# Mutations in a minibinder against a Branchiostoma phosphatase

The target is a protein-serine/threonine phosphatase from Branchiostoma.

Target sequence: MAYYRVNDHLYFSNAVSARDLDKLLYLKITCIINATQRQQSAQHPSIDFHRISVADSPQEDILKHLDRATNIIHETARRSGRALVHCKSGVSRAATICIAYVMKYQNLSLREAHDVVRKARWAIRPNDGFWEQLMTYEKRLRHTNSVEFITIQSLRLPSVYRQEYSNMNQL

Starting binder sequence: MIEKLIKIFKKLRKIYKKLKKMLEKDPGNEELKDIAEYVRNMLFDLADFIYKESKKDEKELKEFLKVYAEFIREDND

Structure prediction before any mutation:
């Protein structure tokens, strides 16, 4: 079971890991944010539970939830607790919320916040709609954007992936 | 070991692609959706592991990144 540590107070995972109560208690998780419509999380009297009901789809509005979700993480950290954010696979919805938190409460650009969260899990990949919404959130917080969509070899992707995909032709 | 893991990744990717095609023909099949998502989860977990093991070898990393990019393109479809 994998649990991805963003910092001392924030972890994220898939839904399977989020159902393992013994592991969550071992990690001293005191708050769960379940970013799914139907997935279950472990339940325990010492663990606060919050559902943010969103699908992993570019058409889903996750932006309207980001202030609430990031504040829950922040308040958990202020009380010396640990938040677990999860979705089904732990690569899109959970990653989006973690990136938004790091951007807002660590006062980082979207590019920097993505780098922080990707160090915890390289495979994170918010869907393209969530990337657009993170860019909107960054503009609200910082009045500028550090990430844009670019096209490399007919593949449209956020500019954070530019270096990684540019080198594939130079073998 | 990394070469074998990339081969396993490629096989799982083919299985995932087939499951997605089956879901196009039966979009209300919740059990099939669950199976496809488990395979998708395994692909991301395996990708994390392969990346971690291959980043010490530029040649292996470049090979894996090509295979991973194909998966991401297919997953977005």
């Amino acid at each position: 079971m994998a649990y991805y540590r963003v910092n001392d107070h924030l972890y994220f995972s898939n839904a399977v890991s989020a159902r393992d109560l013994d592991k969550l208690l071992y990690l001293k998780i005191t708050c769960i944010i379940n970013a799914t419509q139907r997935q279950q999380s472990a339940q325990h009297p010492s663990i606060d539970f919050h559902r943010i009901s969103v699908a992993d789809s570019p058409q889903e509005d996750i932006l309207k939830h980001l202030d609430r979700a990031t504040n829950i993480i922040h308040e958990t950290a202020r009380r010396s607790g640990r938040a677990l954010v999860h979705c089904k696979s732990g690569v899109s919805r959970a990653a989006t919320i973690c990136i938004a938190y790091v951007m807002k409460y660590q006062n980082l650009s979207l590019r920097e916040a993505h780098d922080v969260v990707r160090k915890a899990r390289w495979a994170i990949r918010p869907n393209d709609g969530f990337w657009e919404q993170l860019m909107t959130y960054e503009k609200r917080l910082r009045h500028t954007n550090s990430v844009e969509f670019i096209t490399i070899q007919s593949l449209r992707l956020p500019s954070v992936y530019r270096q990684e995909y540019s080198n594939m032709n130079q073998l | 070991m990394i070469e074998k893991l990339i081969k396993i990744f490629k096989k799982l990717r083919k299985i995932y692609k087939k499951l997605k095609k089956m879901l196009e023909k039966d979009p209300g099949n919740e059990e099939l959706k669950d199976i496809a998502e488990y395979v998708r989860n395994m692909l991301f977990d395996l990708a994390d592991f392969i990346y971690k093991e291959s980043k010490k070898d530029e040649k292996e990393l470049k090979e894996f990144l090509k295979v991973y990019a194909e998966f991401i393109r297919e997953d977005n479809d």

All structures and binding outcomes described here are computed predictions, not measurements.

## Trial 1: E30Y + F44M + K62R

E30Y + F44M + K62R: predicted binding deteriorates versus the reference, the best design so far (here, the starting binder). Each new side chain keeps its predecessor's target partner: Y30 grazes R38, M44 meets V91 and R62 meets L171. Elsewhere, binder D45 gains a hydrogen bond to target Y4, while binder R40 loses its salt bridge to target D56. That loss may matter, but no single mutation can be blamed.

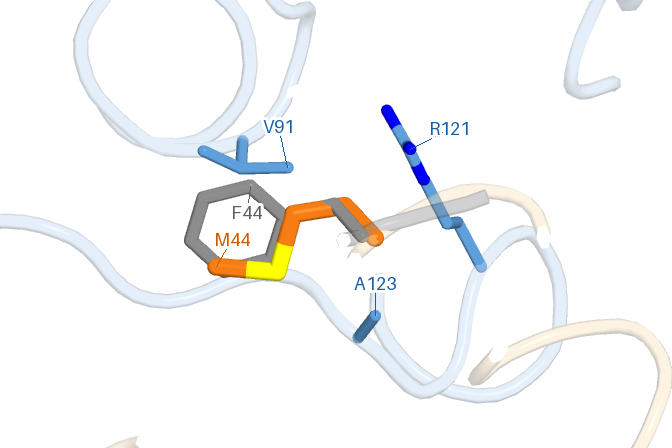
F44M with target V91, R121 and A123, showing the old side chain in gray, the new one in orange and target residues in blue. In every panel, a dashed line is a polar contact in that particular model; the text counts only contacts that most of the models share.

## Trial 2: L65I

Computationally, the binder carrying L65I binds more favorably than the reference. In helix 3, L65 rests against target W122, whereas I65 only brushes W122 and E164. Binder F44 and Y68 gain packing against target S89 and A123, respectively, so the β-branched isoleucine may help other residues settle. L65I is carried forward.

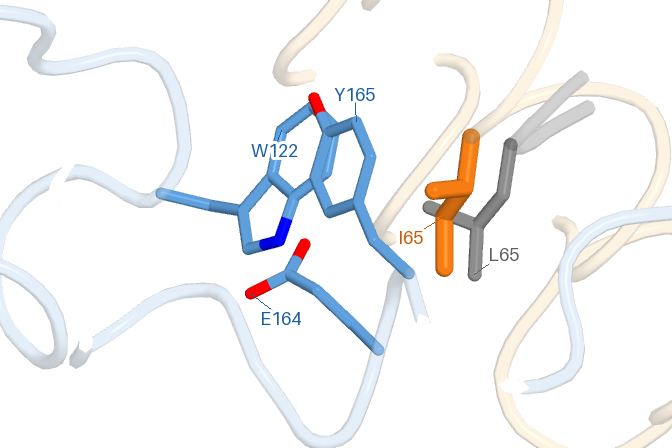
L65I with target W122, E164 and Y165.

## Trial 3: E37D + R40A + I65H

Following E37D + R40A + I65H, the binder is expected to hold the target less tightly than the reference does. D37 gains a salt bridge to target K88, and H65 lies against target W122 and E164. Alanine, however, cannot replace the salt bridge and hydrogen bond that R40 makes from helix 2 to target D56 and S89. Either this loss or the more polar residue at 65 could be responsible.

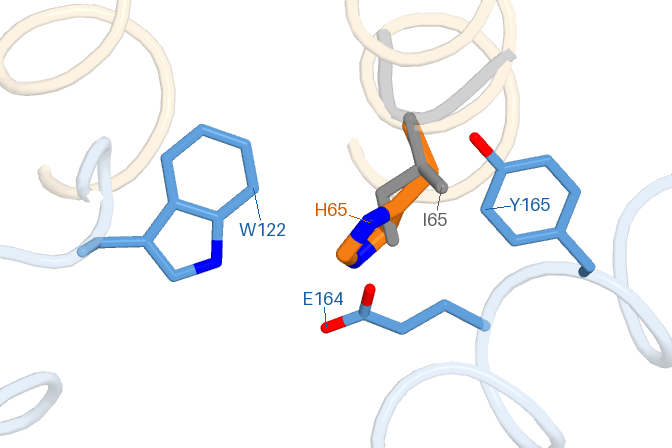
I65H with target W122, E164 and Y165.

## Trial 4: D48Y

Owing to D48Y, the modeled complex weakens sharply. In helix 2, D48 forms a salt bridge with target R121, fits against R121 and A123, and hydrogen-bonds to the backbone of W122 and A123. The variant cannot be placed reliably, suggesting that a bulky neutral ring is a poor substitute for this compact carboxylate.

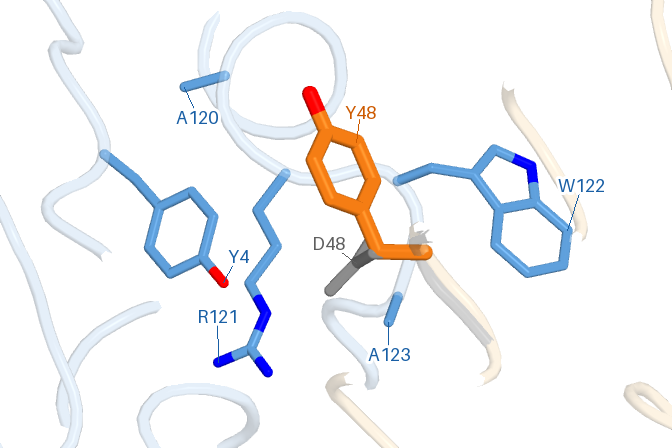
D48Y laid onto the reference pose, with target Y4, R121, W122 and A123.

## Trial 5: Y68F

Y68F: predicted binding holds steady versus the reference. The helix 3 ring still lies against target W122 and A123, but removing its hydroxyl removes a hydrogen bond to the A123 backbone. Binder F44 also loses its packing with target S89. Neither interaction appears essential, and the reference keeps Y68.

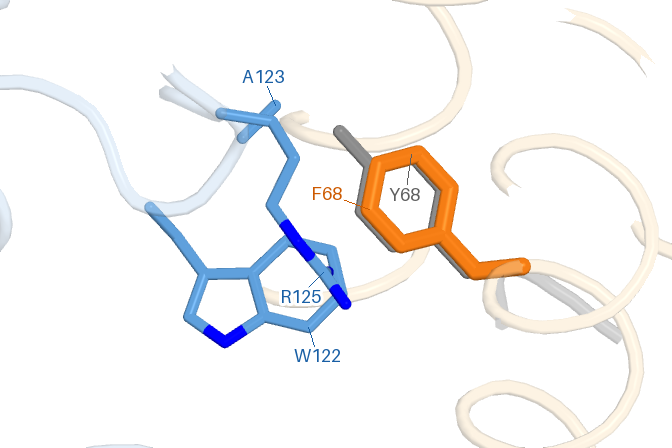
Y68F with target W122, A123 and R125.

## Trial 6: D45K + D48E + K66P

Computationally, the binder carrying D45K + D48E + K66P binds far less favorably than the reference. The charge reversal at 45 removes a salt bridge to target R121. E48 keeps its own bridge and hydrogen-bonds to target Y4, but loses the backbone bonds to W122 and A123. P66 gives up target M168 and may distort helix 3. The pose shifts, with binder A69 leaving target Y165 and binder D77 reaching target D56 and R93. Any of the three mutations could contribute.

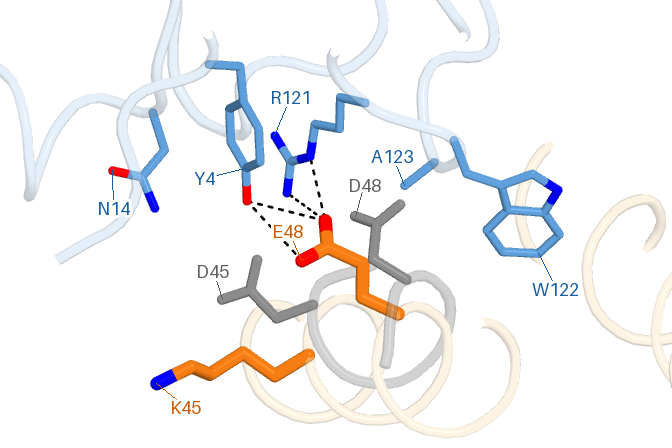
D48E and D45K with target Y4, R121, W122 and A123.

## Trial 7: R40K + Y51F + E63K

Following R40K + Y51F + E63K, the binder is predicted to bind much less tightly. K40 retains the positive charge, yet loses the salt bridge to target D56 and only skims S89, perhaps because it lacks arginine's reach and multiple donor groups. F51 still meets target W122, and position 63 remains out of contact. The pose shifts and binder F64 and Y68 both leave W122, although the cause is not isolated.

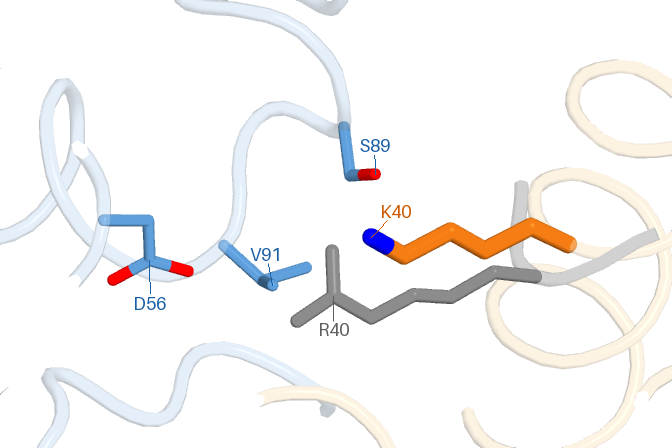
R40K with target D56, S89 and V91.

## Trial 8: A69K

Owing to A69K, the predicted complex weakens greatly. In helix 3, A69 sits against target Y165; lysine keeps that contact and adds M168. However, binder F44 and Y68 lose their packing with target S89 and A123. A long, charged side chain probably fits this largely nonpolar patch poorly and disturbs the wider interface.

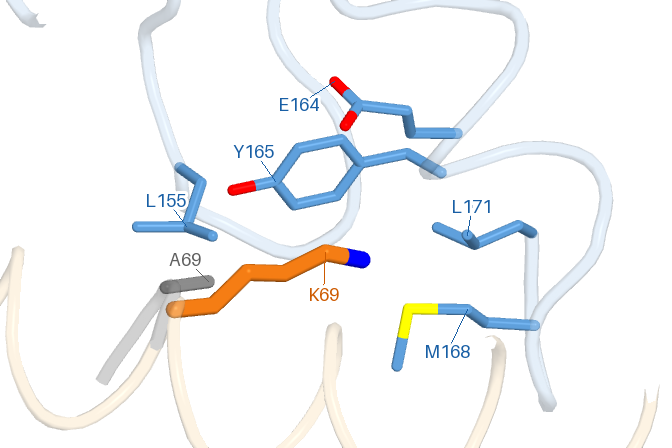
A69K with target L155, Y165 and M168.

## Trial 9: D34S + E63R + Y68M

D34S + E63R + Y68M: computed binding stays level with the reference. S34 gives up a marginal contact with target K88, and R63 finds no lasting partner. M68 keeps target W122 but loses A123, while binder F44 loses target S89. As in trial 5, another hydrophobic residue seems adequate at 68. None of these mutations is retained.

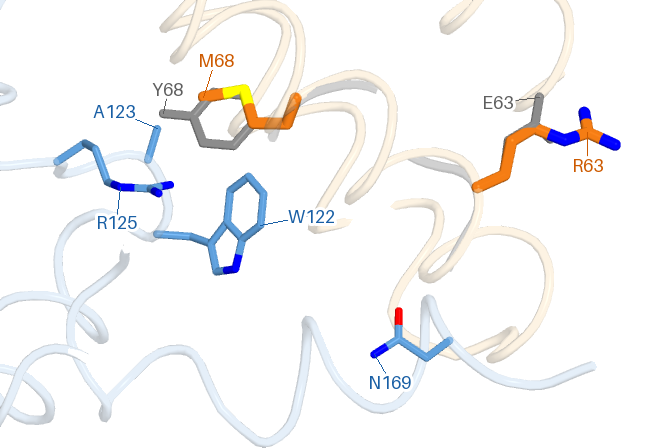
Y68M and E63R with target W122, A123, R125 and N169.

## Trial 10: D48W

Computationally, the binder carrying D48W compares very unfavorably with the reference. As with tyrosine, no dependable binding arrangement emerges. The large, uncharged indole cannot reproduce aspartate's salt bridge to target R121 and is unlikely to fit against the backbone of W122 and A123.

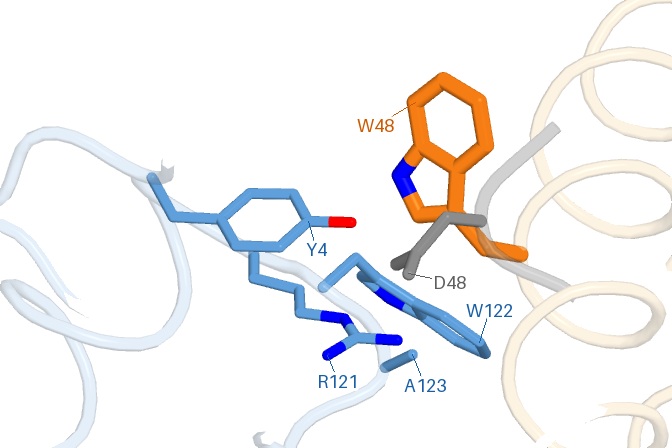
D48W with target Y4, R121, W122 and A123.

## Trial 11: E37D

Following E37D, the binder is expected to bind more tightly. In the reference, E37 in helix 2 simply rests against target K88. The shorter aspartate adds a salt bridge, and binder N41 gains a hydrogen bond to the K88 backbone, suggesting better placement of the same charge. The setback in trial 3 therefore probably involves the other mutations. E37D joins L65I in the reference.

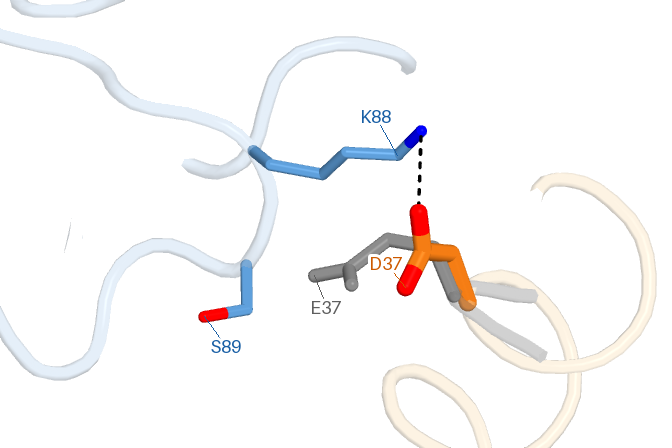
E37D with target K88 and S89.

## Trial 12: K62Q

With K62Q, the modeled complex stays about as stable as before. In helix 3, K62 only grazes target N167, whereas neutral glutamine settles against it. The closer contact brings no evident advantage, and the reference is unchanged.

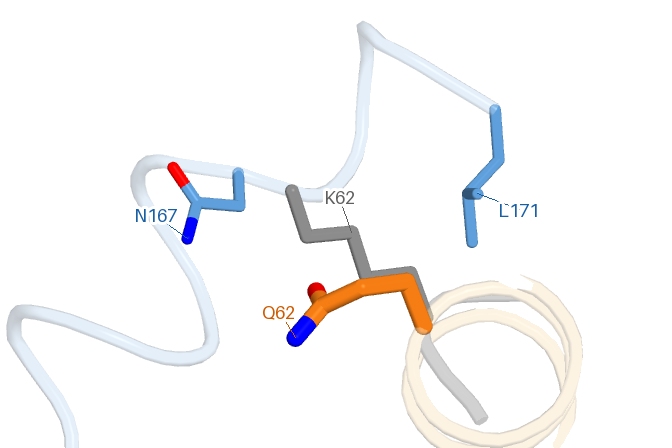
K62Q with target N167 and L171.

## Trial 13: E63Q

E63Q: predicted binding holds steady versus the reference. Neither side chain at this helix 3 position engages the target consistently, which may explain the tolerance. Binder K33 comes near the like-charged target K88 without an apparent net cost. The mutation is not kept.

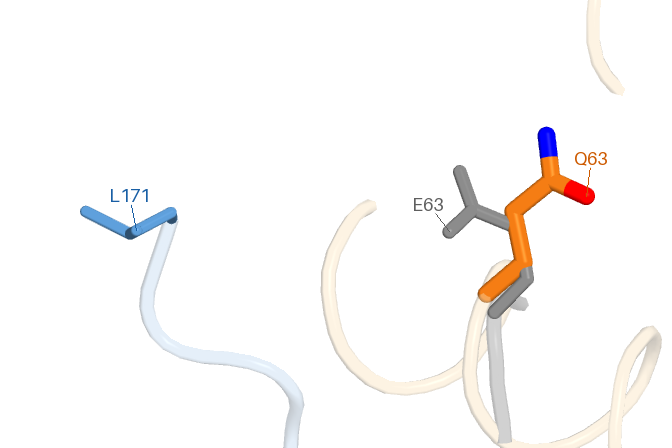
E63Q with target L171.

## Trial 14: A36V + K62Q + E70L

Computationally, the binder carrying A36V + K62Q + E70L binds comparably to the reference. Position 36 stays off the interface, and Q62, like lysine, only brushes target N167. L70 gains a contact with target L171, and binder A69 adds target M168. This extra nonpolar contact yields no net benefit, so the reference stands.

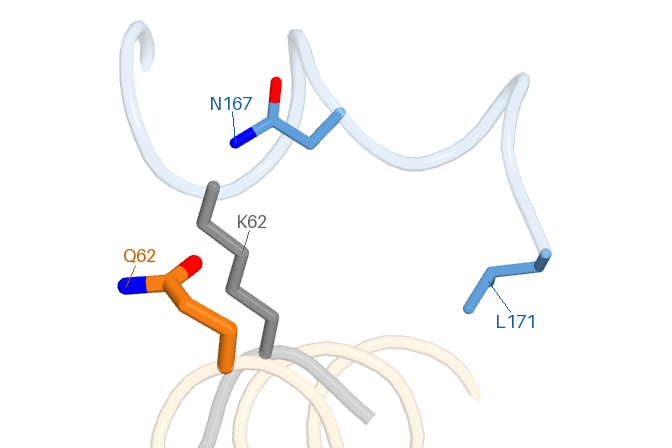
K62Q with target N167 and L171.

## Trial 15: K62Q + F64L + N76Y

Following K62Q + F64L + N76Y, the binder is predicted to bind more tightly. Q62 now lies against target N167 and L171 and hydrogen-bonds to the M168 backbone. L64 preserves phenylalanine's contact with target W122. In the terminal loop, Y76 lightly touches target D56 and S92, where asparagine has no stable partner. Since K62Q alone is neutral, the gain presumably depends on the other mutations or on the combination. All three are carried forward.

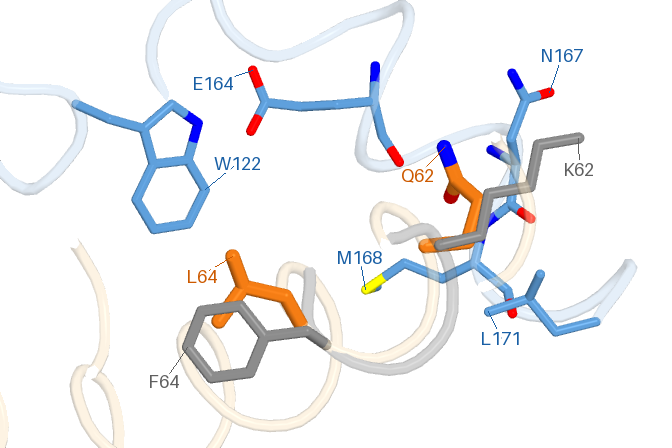
K62Q and F64L with target W122, N167, M168 and L171.

## Trial 16: I6L

With I6L, the computed complex remains about as strong as the reference. Position 6 lies in helix 1, where neither of these similar hydrophobic residues engages the target. The reference keeps I6.

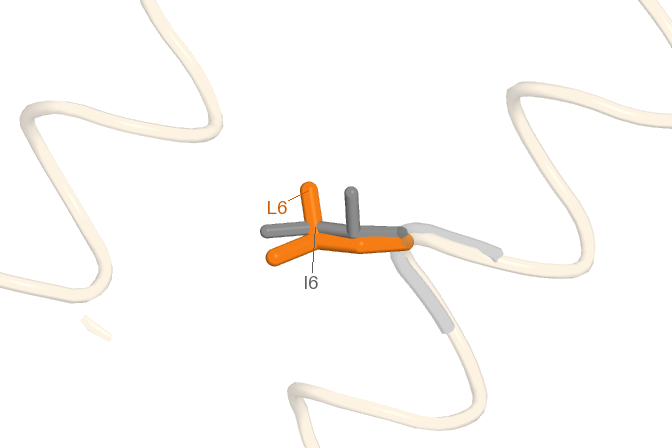
I6L, with no target residue near enough to draw.

## Trial 17: D57H + E70L + D77N

D57H + E70L + D77N: predicted binding deteriorates steeply versus the reference. Loop positions 57 and 77 have no lasting target contact before or after. L70 gains target M168, while binder D48 loses its packing with target A123. These contacts do not explain so large a drop. Removing three negative charges might contribute, given the basic residues at the target site.

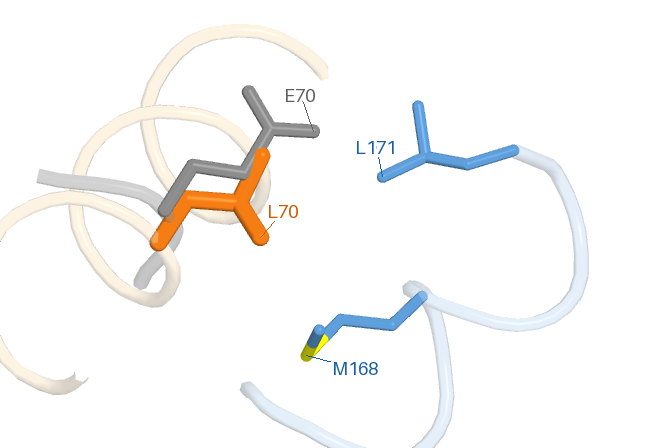
E70L with target M168 and L171.

## Trial 18: I6L + K7Q + L43I

Computationally, the binder carrying I6L + K7Q + L43I binds about as well as the reference. These positions in helices 1 and 2 make no persistent target contact in either design. Binder Q62 loses its packing with target L171 at no apparent cost. The mutations are not adopted.

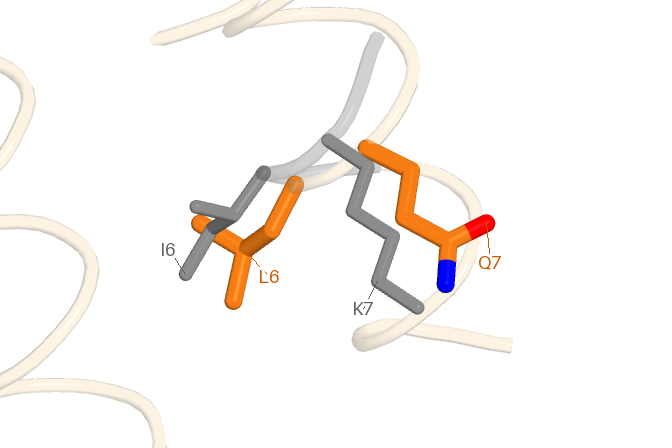
I6L and K7Q, with no target residue near enough to draw.

## Final design: E37D + K62Q + F64L + L65I + N76Y

The best design overall comes from trial 15. It is predicted to bind far better than the starting binder, and its interface is modeled with confidence.

Final binder sequence: MIEKLIKIFKKLRKIYKKLKKMLEKDPGNEELKDIADYVRNMLFDLADFIYKESKKDEKELQELIKVYAEFIREDYD

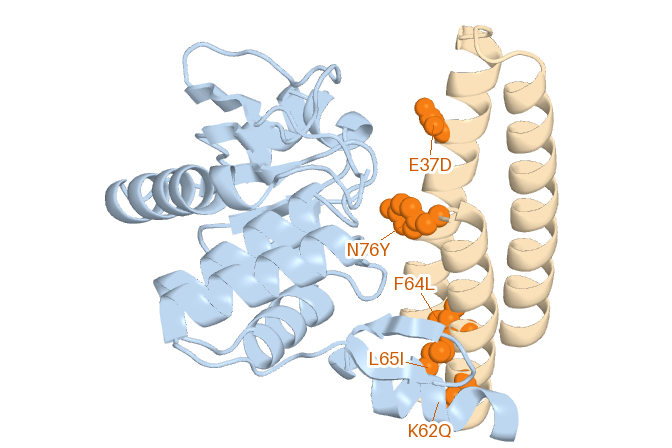
The final complex, with the target in pale blue, the binder in pale orange and side chains that differ from the start as orange spheres.

## What the predictions favor

Along binder helix 2, the predictions favor short acidic side chains facing the target's basic residues. D48 engages target R121 and the backbone of W122 and A123, while D37 suits target K88 better than glutamate does. Binder D45 adds another salt bridge to R121, binder R40 and N41 hydrogen-bond to target S89, and the F44 ring covers target S89 and V91.

Around target W122, they favor hydrophobic packing, supplied by binder Y51, L64 and Y68; phenylalanine and apparently methionine also serve at 68. Elsewhere on helix 3, isoleucine is preferred to leucine at 65, beside target E164 and M168, and the small A69 fits against target Y165. Binder K66 and I72 lie against target M168 and R125, respectively. Q62, which reaches target N167, M168 and L171, shows a benefit only together with L64 and Y76.

The clearest things to avoid are large aromatic residues at binder position 48 and lysine at 69. Replacing R40, reversing the charge at 45, lengthening D48, placing proline in helix 3 and removing several acidic residues at once also appear unfavorable, although that evidence comes only from combined mutations.